# Mutating a minibinder against S-adenosylmethionine decarboxylase

The target is a bacterial S-adenosylmethionine decarboxylase proenzyme.

Target sequence: MSNGRHLILDLYECDQAILDNYEELERLLEVALNMAGANILRIFGEKFQPQGVTLLALLAESHASIHSWPELGYAAIDLYTCGDTTNTHKAAEFLKTKLKSKRSEEKELVRSTTPQ

Starting binder: SARREEDLANIRYFRAERRYSREMARYYRRQLRATPDTEANRPLRDDYRDDANIYANLVPSYRLKIRMLRAEIAIIDAGLPPSPGRLFRRRPH

Predicted starting complex, target first:
Amino acid sequence: MSNGRHLILDLYECDQAILDNYEELERLLEVALNMAGANILRIFGEKFQPQGVTLLALLAESHASIHSWPELGYAAIDLYTCGDTTNTHKAAEFLKTKLKSKRSEEKELVRSTTPQ
Amino acid sequence: SARREEDLANIRYFRAERRYSREMARYYRRQLRATPDTEANRPLRDDYRDDANIYANLVPSYRLKIRMLRAEIAIIDAGLPPSPGRLFRRRPH
């Protein structure tokens, strides 16, 4: 993917019940990816015991994922989409808001065949 | 089956992404080691460290994704229905 945006989100102090809710996280990830203009092929995942969710979204040329640790109020989100930076960041802000994150860190990774 | 072949293609994709992430983590660790530990270099060293850590942390995430896809292939090969994941293609546009 030559024009993709790869955004890494660390969301802290999230709502713990939402982070343990597989169906809600799946719905929120789907909405966020549609906001980012992604072509979603499949979303699937696993609910862990005693708690925690991992979701993987397979996109036409890339992927996205959520890994949650409800006991920590923490979610690790990976959005690698073909949308422009503005749409991908809007998707990230949507997820921050819906997970009720009070503190977050984000980093955009630049893809290169040769590091500078 | 078509689903099995898609899973294999995505395993190849995630293996490439994991390999790239390992390479970038090693690259930024090398840059950090090569940059003298001075106050003037602190912002640059912090950037190298942060980037190295981000890429290093992607490696286990990609490993998990590969494991999930392999588990699905094993279920398919055993003649069992696939995992409860949902295909988005059922939603209308």

All structures and binding outcomes here are computed predictions, not measurements.

## Along the binder's helices

Problem: What does Leu69Phe, in the binder's second helix, do to the starting design?

Solution: Predicted binding is weaker. Leu69 rests against target Phe44, whereas the mutant cannot be placed reliably on the target. The larger ring may be hard to accommodate among these particular neighbors. The starting design remains the current lead.

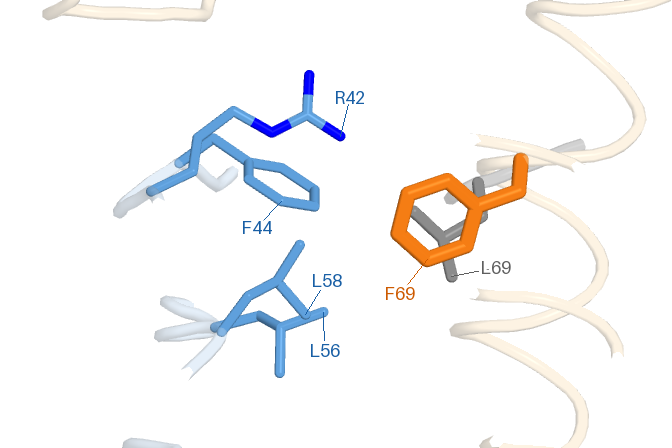
Leu69Phe near target Arg42, Phe44, Leu56 and Leu58, with the old side chain gray, the new one orange and target residues blue. Dashes in these pictures mark polar contacts in a single prediction; the text counts only contacts that most of the models share.

Problem: How does Tyr55Asp, in the same helix, fare?

Solution: It is a far poorer predicted binder, with an uncertain pose, and is dropped. Tyr55 lies against target Leu109. A short, charged aspartate is probably ill suited to covering that hydrophobic side chain.

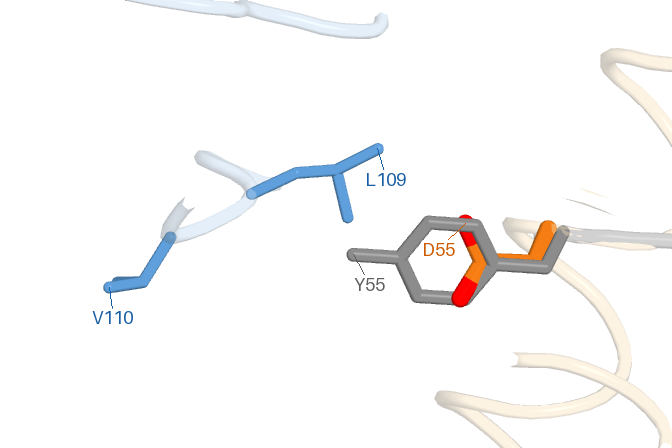
Tyr55Asp, overlaid on the earlier pose, beside target Leu109 and Val110.

Problem: Does Asp50Glu, also in the second helix, make a difference?

Solution: Predicted binding is essentially unchanged, so Asp50 stays. It has no consistent target partner, and the longer glutamate only grazes target Lys107.

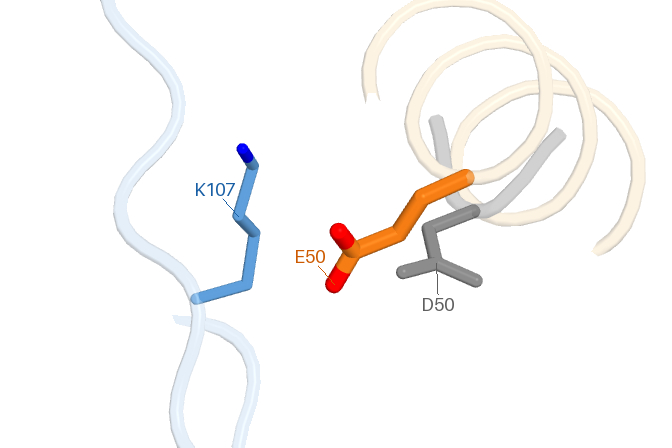
Asp50Glu beside target Lys107.

Problem: What follows from reversing a charge in the first helix with Arg3Asp?

Solution: The mutant is about as good a predicted binder and is not kept. Arg3 presses against target Arg42 despite their like charges. Aspartate removes that repulsion but hardly reaches Arg42, and binder Glu72 loses its salt bridge to it. These effects may cancel.

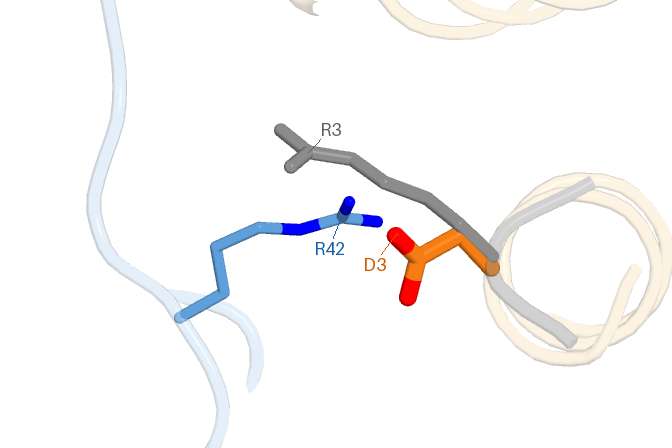
Arg3Asp beside target Arg42.

Problem: What happens when Asp51Asn removes a charge from the second helix?

Solution: Predicted binding is stronger, and this mutant becomes the current lead. Asp51 forms a salt bridge with target Lys107, which asparagine only brushes. Elsewhere, binder Gly85 gains a backbone hydrogen bond with target Gly45. The local contacts do not explain the gain, but the salt bridge appears dispensable.

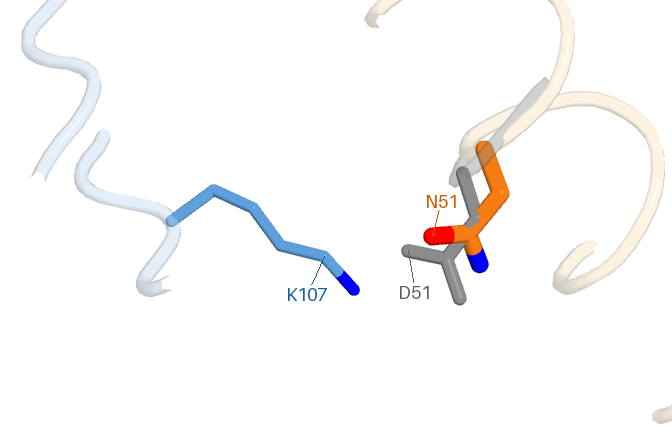
Asp51Asn beside target Lys107.

## The binder's strand and the helix flanks

Problem: How does Leu58Asn/Arg86Trp, changing the second helix and the strand, compare with the current lead?

Solution: The pair is predicted to impair binding severely and is discarded. In the current lead, Leu58 nestles against target Ile8, and Arg86 skims target Lys47. The mutant has no dependable pose. Losing a hydrophobic contact or crowding the strand with tryptophan could be responsible, but neither mutation is tested alone.

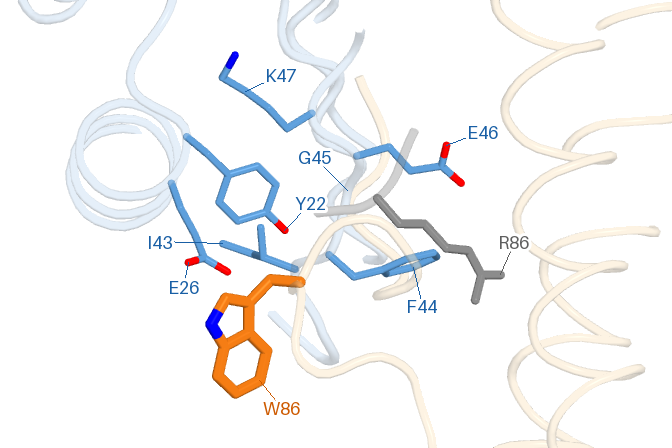
Arg86Trp, overlaid on the earlier pose, near target Tyr22, Glu26 and Ile43 through Lys47.

Problem: What is the effect of Met24Glu/Phe88Tyr, in the first helix and the strand?

Solution: Predicted binding is weaker, so neither mutation is retained. Met24 lies on target Pro115, a contact that glutamate gives up. Phe88 has no regular partner, while Tyr88 meets target Glu30. The lost nonpolar contact may outweigh the new one, though the two effects cannot be separated.

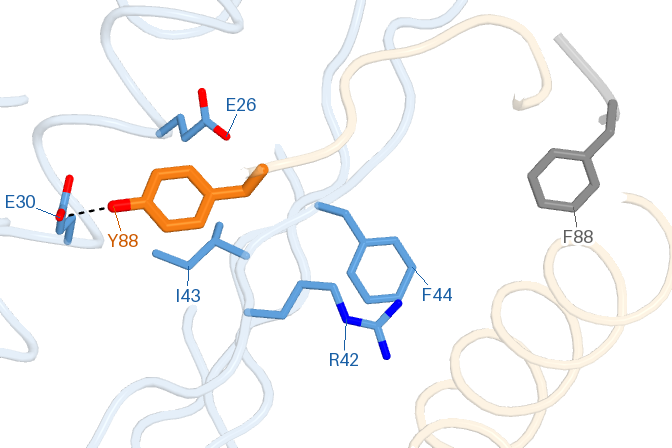
Phe88Tyr, with the old binder overlaid on the new pose, near target Glu26, Glu30, Arg42, Ile43 and Phe44.

Problem: Does Leu87Ile, in the strand, matter?

Solution: Predicted binding holds level, and the current lead stands. Leu87 makes a backbone hydrogen bond with target Lys47. Isoleucine instead leans on target Lys47 and Gln49, and the bond between binder Gly85 and target Gly45 disappears. Side-chain contact seems to compensate for the lost backbone pairing.

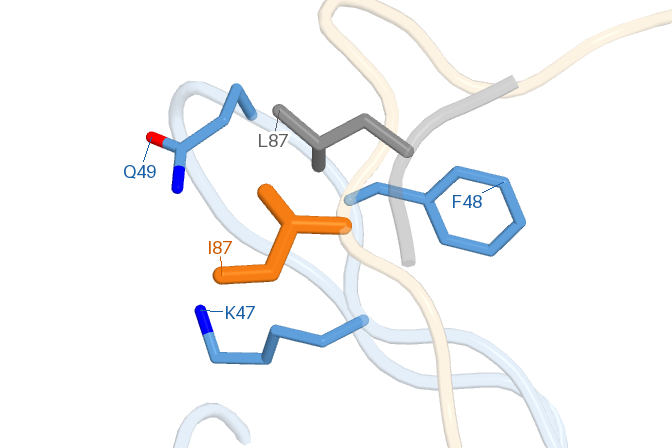
Leu87Ile beside target Lys47, Phe48 and Gln49.

Problem: What does shortening an acid in the first helix with Glu17Asp do?

Solution: Predicted binding is much weaker, and Glu17 stays. Glutamate forms a salt bridge with target Arg111, while the mutant settles into no trustworthy pose. Aspartate has the same charge but one fewer methylene, so reach probably matters. Its lower helix propensity may also contribute.

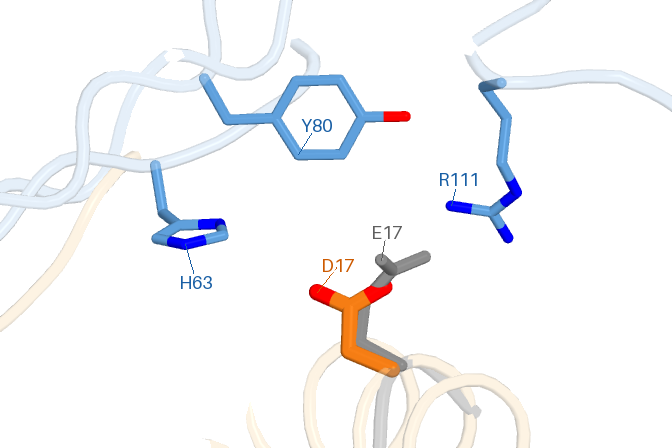
Glu17Asp, overlaid on the earlier pose, near target His63, Tyr80 and Arg111.

## The face and edges of the target's sheet

Problem: How does Lys65Phe, in the second helix, perform?

Solution: It is a better predicted binder and becomes the current lead. Lys65 touches target Leu56, hydrogen-bonds to target Ser65 and forms a salt bridge with target Asp78. Phenylalanine gives up the polar interactions and sits against target Leu56, Ala57 and His63. A ring plausibly suits this partly hydrophobic surface better than a charge that is costly to bury.

Its neighbors adjust too. Binder Leu58 reaches target Asp78, binder Leu64 meets target Leu56, and binder Tyr62 hydrogen-bonds to target His63. Binder Glu6, Phe14 and Met68 lose their contacts with target Arg42, Leu56 and Gly45, respectively.

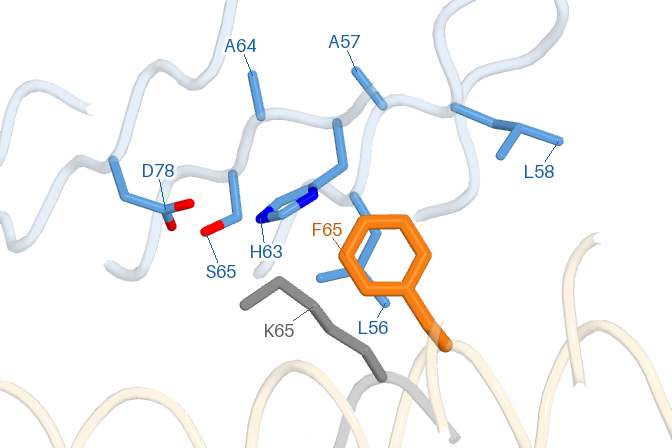
Lys65Phe among target Leu56, Ala57, Leu58, His63, Ala64, Ser65 and Asp78.

Problem: What comes of Phe88Met in the strand?

Solution: Predicted binding scarcely moves, and Phe88 is retained. In the current lead it touches target Lys47, and methionine touches both Lys47 and Gln49. An aromatic ring does not seem essential here.

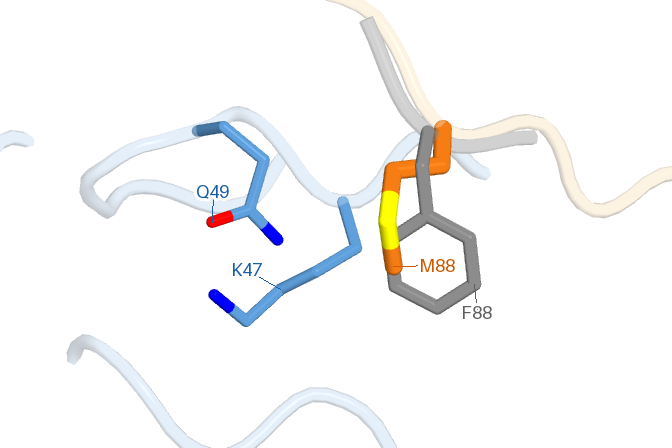
Phe88Met beside target Lys47 and Gln49.

Problem: How does Asp50Glu behave now that the binder carries Asn51 and Phe65?

Solution: Again there is no appreciable change in predicted binding, and the mutation is left out. Asp50 has no lasting target contact, while Glu50 approaches the like charge of target Glu105. Binder Arg89 also loses its backbone bonds to target Lys47 and Gln49 and its contact with Phe48. The contacts do not explain why this costs so little.

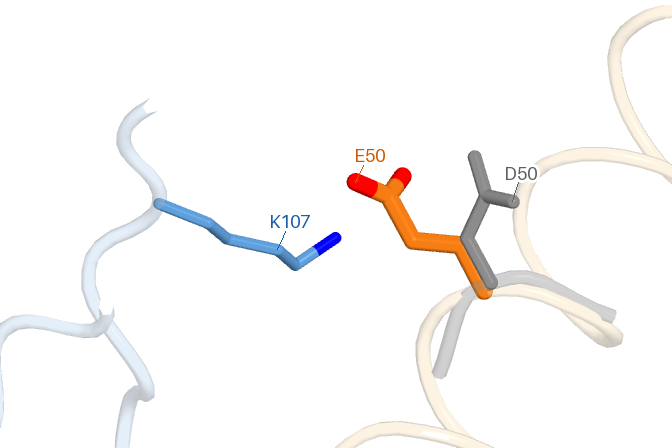
Asp50Glu in the Asn51/Phe65 background, near target Lys107.

Problem: What does Tyr55Gln/Tyr62Trp do to the second helix's grip?

Solution: This mutant is a much poorer predicted binder and is set aside. Gln55 only skims target Leu109, which tyrosine covers. Trp62 still lies against target His63 but lacks tyrosine's hydrogen bond to it. Binder Tyr13 shifts from target Ser62 and His63 toward Met1, and binder Leu58 leaves target His6. New strand contacts with target Glu46 and Gln49 do not make up the difference. The result agrees with Tyr55Asp in suggesting that Leu109 needs cover, although Trp62 may share the blame.

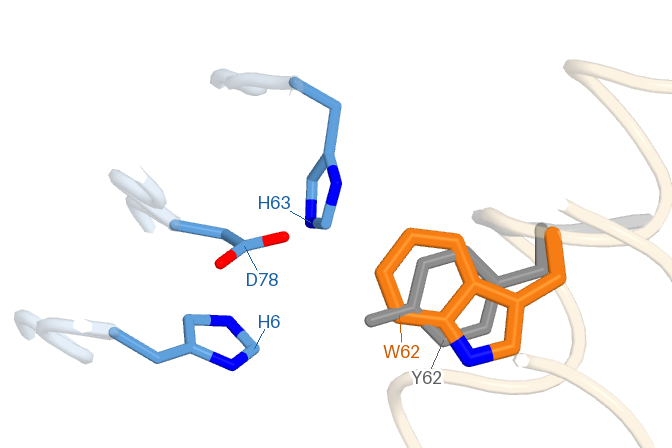
Tyr62Trp near target His6, His63 and Asp78.

Problem: What happens when Tyr13Phe removes a hydroxyl from the first helix?

Solution: The mutation is predicted to impair binding, so Tyr13 stays. Tyrosine lies against target Ser62 and His63 and hydrogen-bonds to the histidine, whereas phenylalanine makes only glancing contact with His63. The hydroxyl probably holds the ring in place. Binder Arg89 also loses its backbone bond with target Lys47.

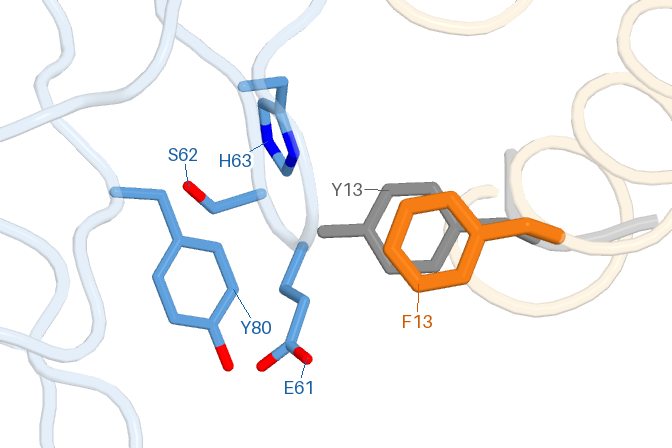
Tyr13Phe near target Glu61, Ser62, His63 and Tyr80.

Problem: How does Leu69Phe/Leu87Ser, in the second helix and the strand, fare?

Solution: The pair is predicted to improve binding and gives the new current lead. Phe69 keeps leucine's contact with target Phe44 and adds target Leu58. Ser87 keeps the backbone bond with target Lys47 and adds one with Gly45, while binder Arg3 no longer presses on target Arg42.

Leu69Phe alone weakens predicted binding in the starting design, so its effect may depend on Asn51, Phe65 or Ser87. Alternatively, Ser87 may supply the whole gain. Neither mutation is isolated in this background.

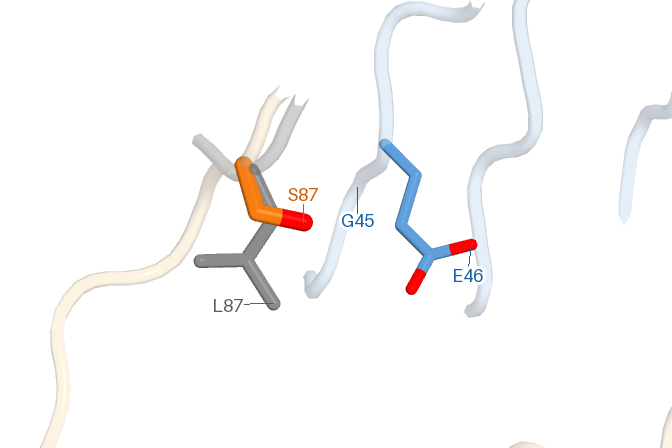
Leu87Ser beside target Gly45 and Glu46.

Problem: What do Ala34Arg/Arg90Glu, in the first helix and the strand, contribute?

Solution: Predicted binding stays much the same, and the pair is not adopted. Neither alanine nor arginine at position 34 engages the target consistently. At position 90, both arginine and glutamate just brush target Phe48 and Gln49. Both sites appear peripheral.

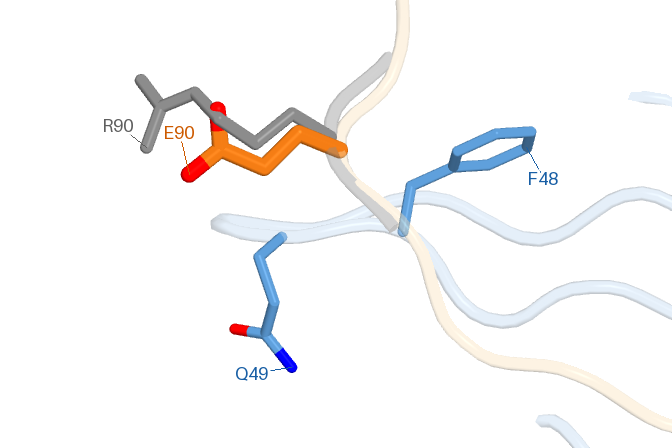
Arg90Glu beside target Phe48 and Gln49.

## The whole interface

The best design carries Asp51Asn/Lys65Phe/Leu69Phe/Leu87Ser. It is a far better predicted binder than the starting design, and its interface is modelled with confidence.

Final binder: SARREEDLANIRYFRAERRYSREMARYYRRQLRATPDTEANRPLRDDYRDNANIYANLVPSYRLFIRMFRAEIAIIDAGLPPSPGRSFRRRPH

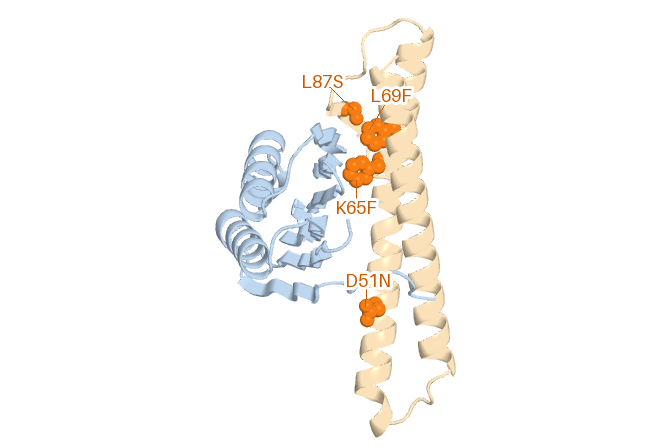
The final complex, with the target pale blue, the binder pale orange and side chains that differ from the start as orange spheres.

On the target's sheet, the predictions favor hydrophobic cover: binder Phe65 over target Leu56, Ala57 and His63 and, in this background, binder Phe69 over target Phe44 and Leu58. They favor tyrosine at binder position 13 for its hydrogen bond to target His63, tyrosine at 55 against target Leu109, and the full length of Glu17 to reach target Arg111. Binder Met24, Leu58 and Tyr62 also seem worth keeping, though that evidence comes only from double mutants.

Near target Lys107, neutral Asn51 is favored over aspartate. In the final model it hydrogen-bonds to the lysine, while binder Asp47 and Asp50 supply salt bridges. Binder Gly85, Ser87 and Arg89 pair through their backbones with target Gly45, Lys47 and Gln49, and a small serine suits position 87 alongside Phe69. Binder positions 3, 34, 50 and 90 tolerate the mutations tried, and 88 accepts methionine.

The predictions argue against shortening Glu17, removing the Tyr13 hydroxyl, putting a smaller polar residue at 55, or restoring lysine at 65. They also caution against adding bulk at 69 without considering the rest of the binder.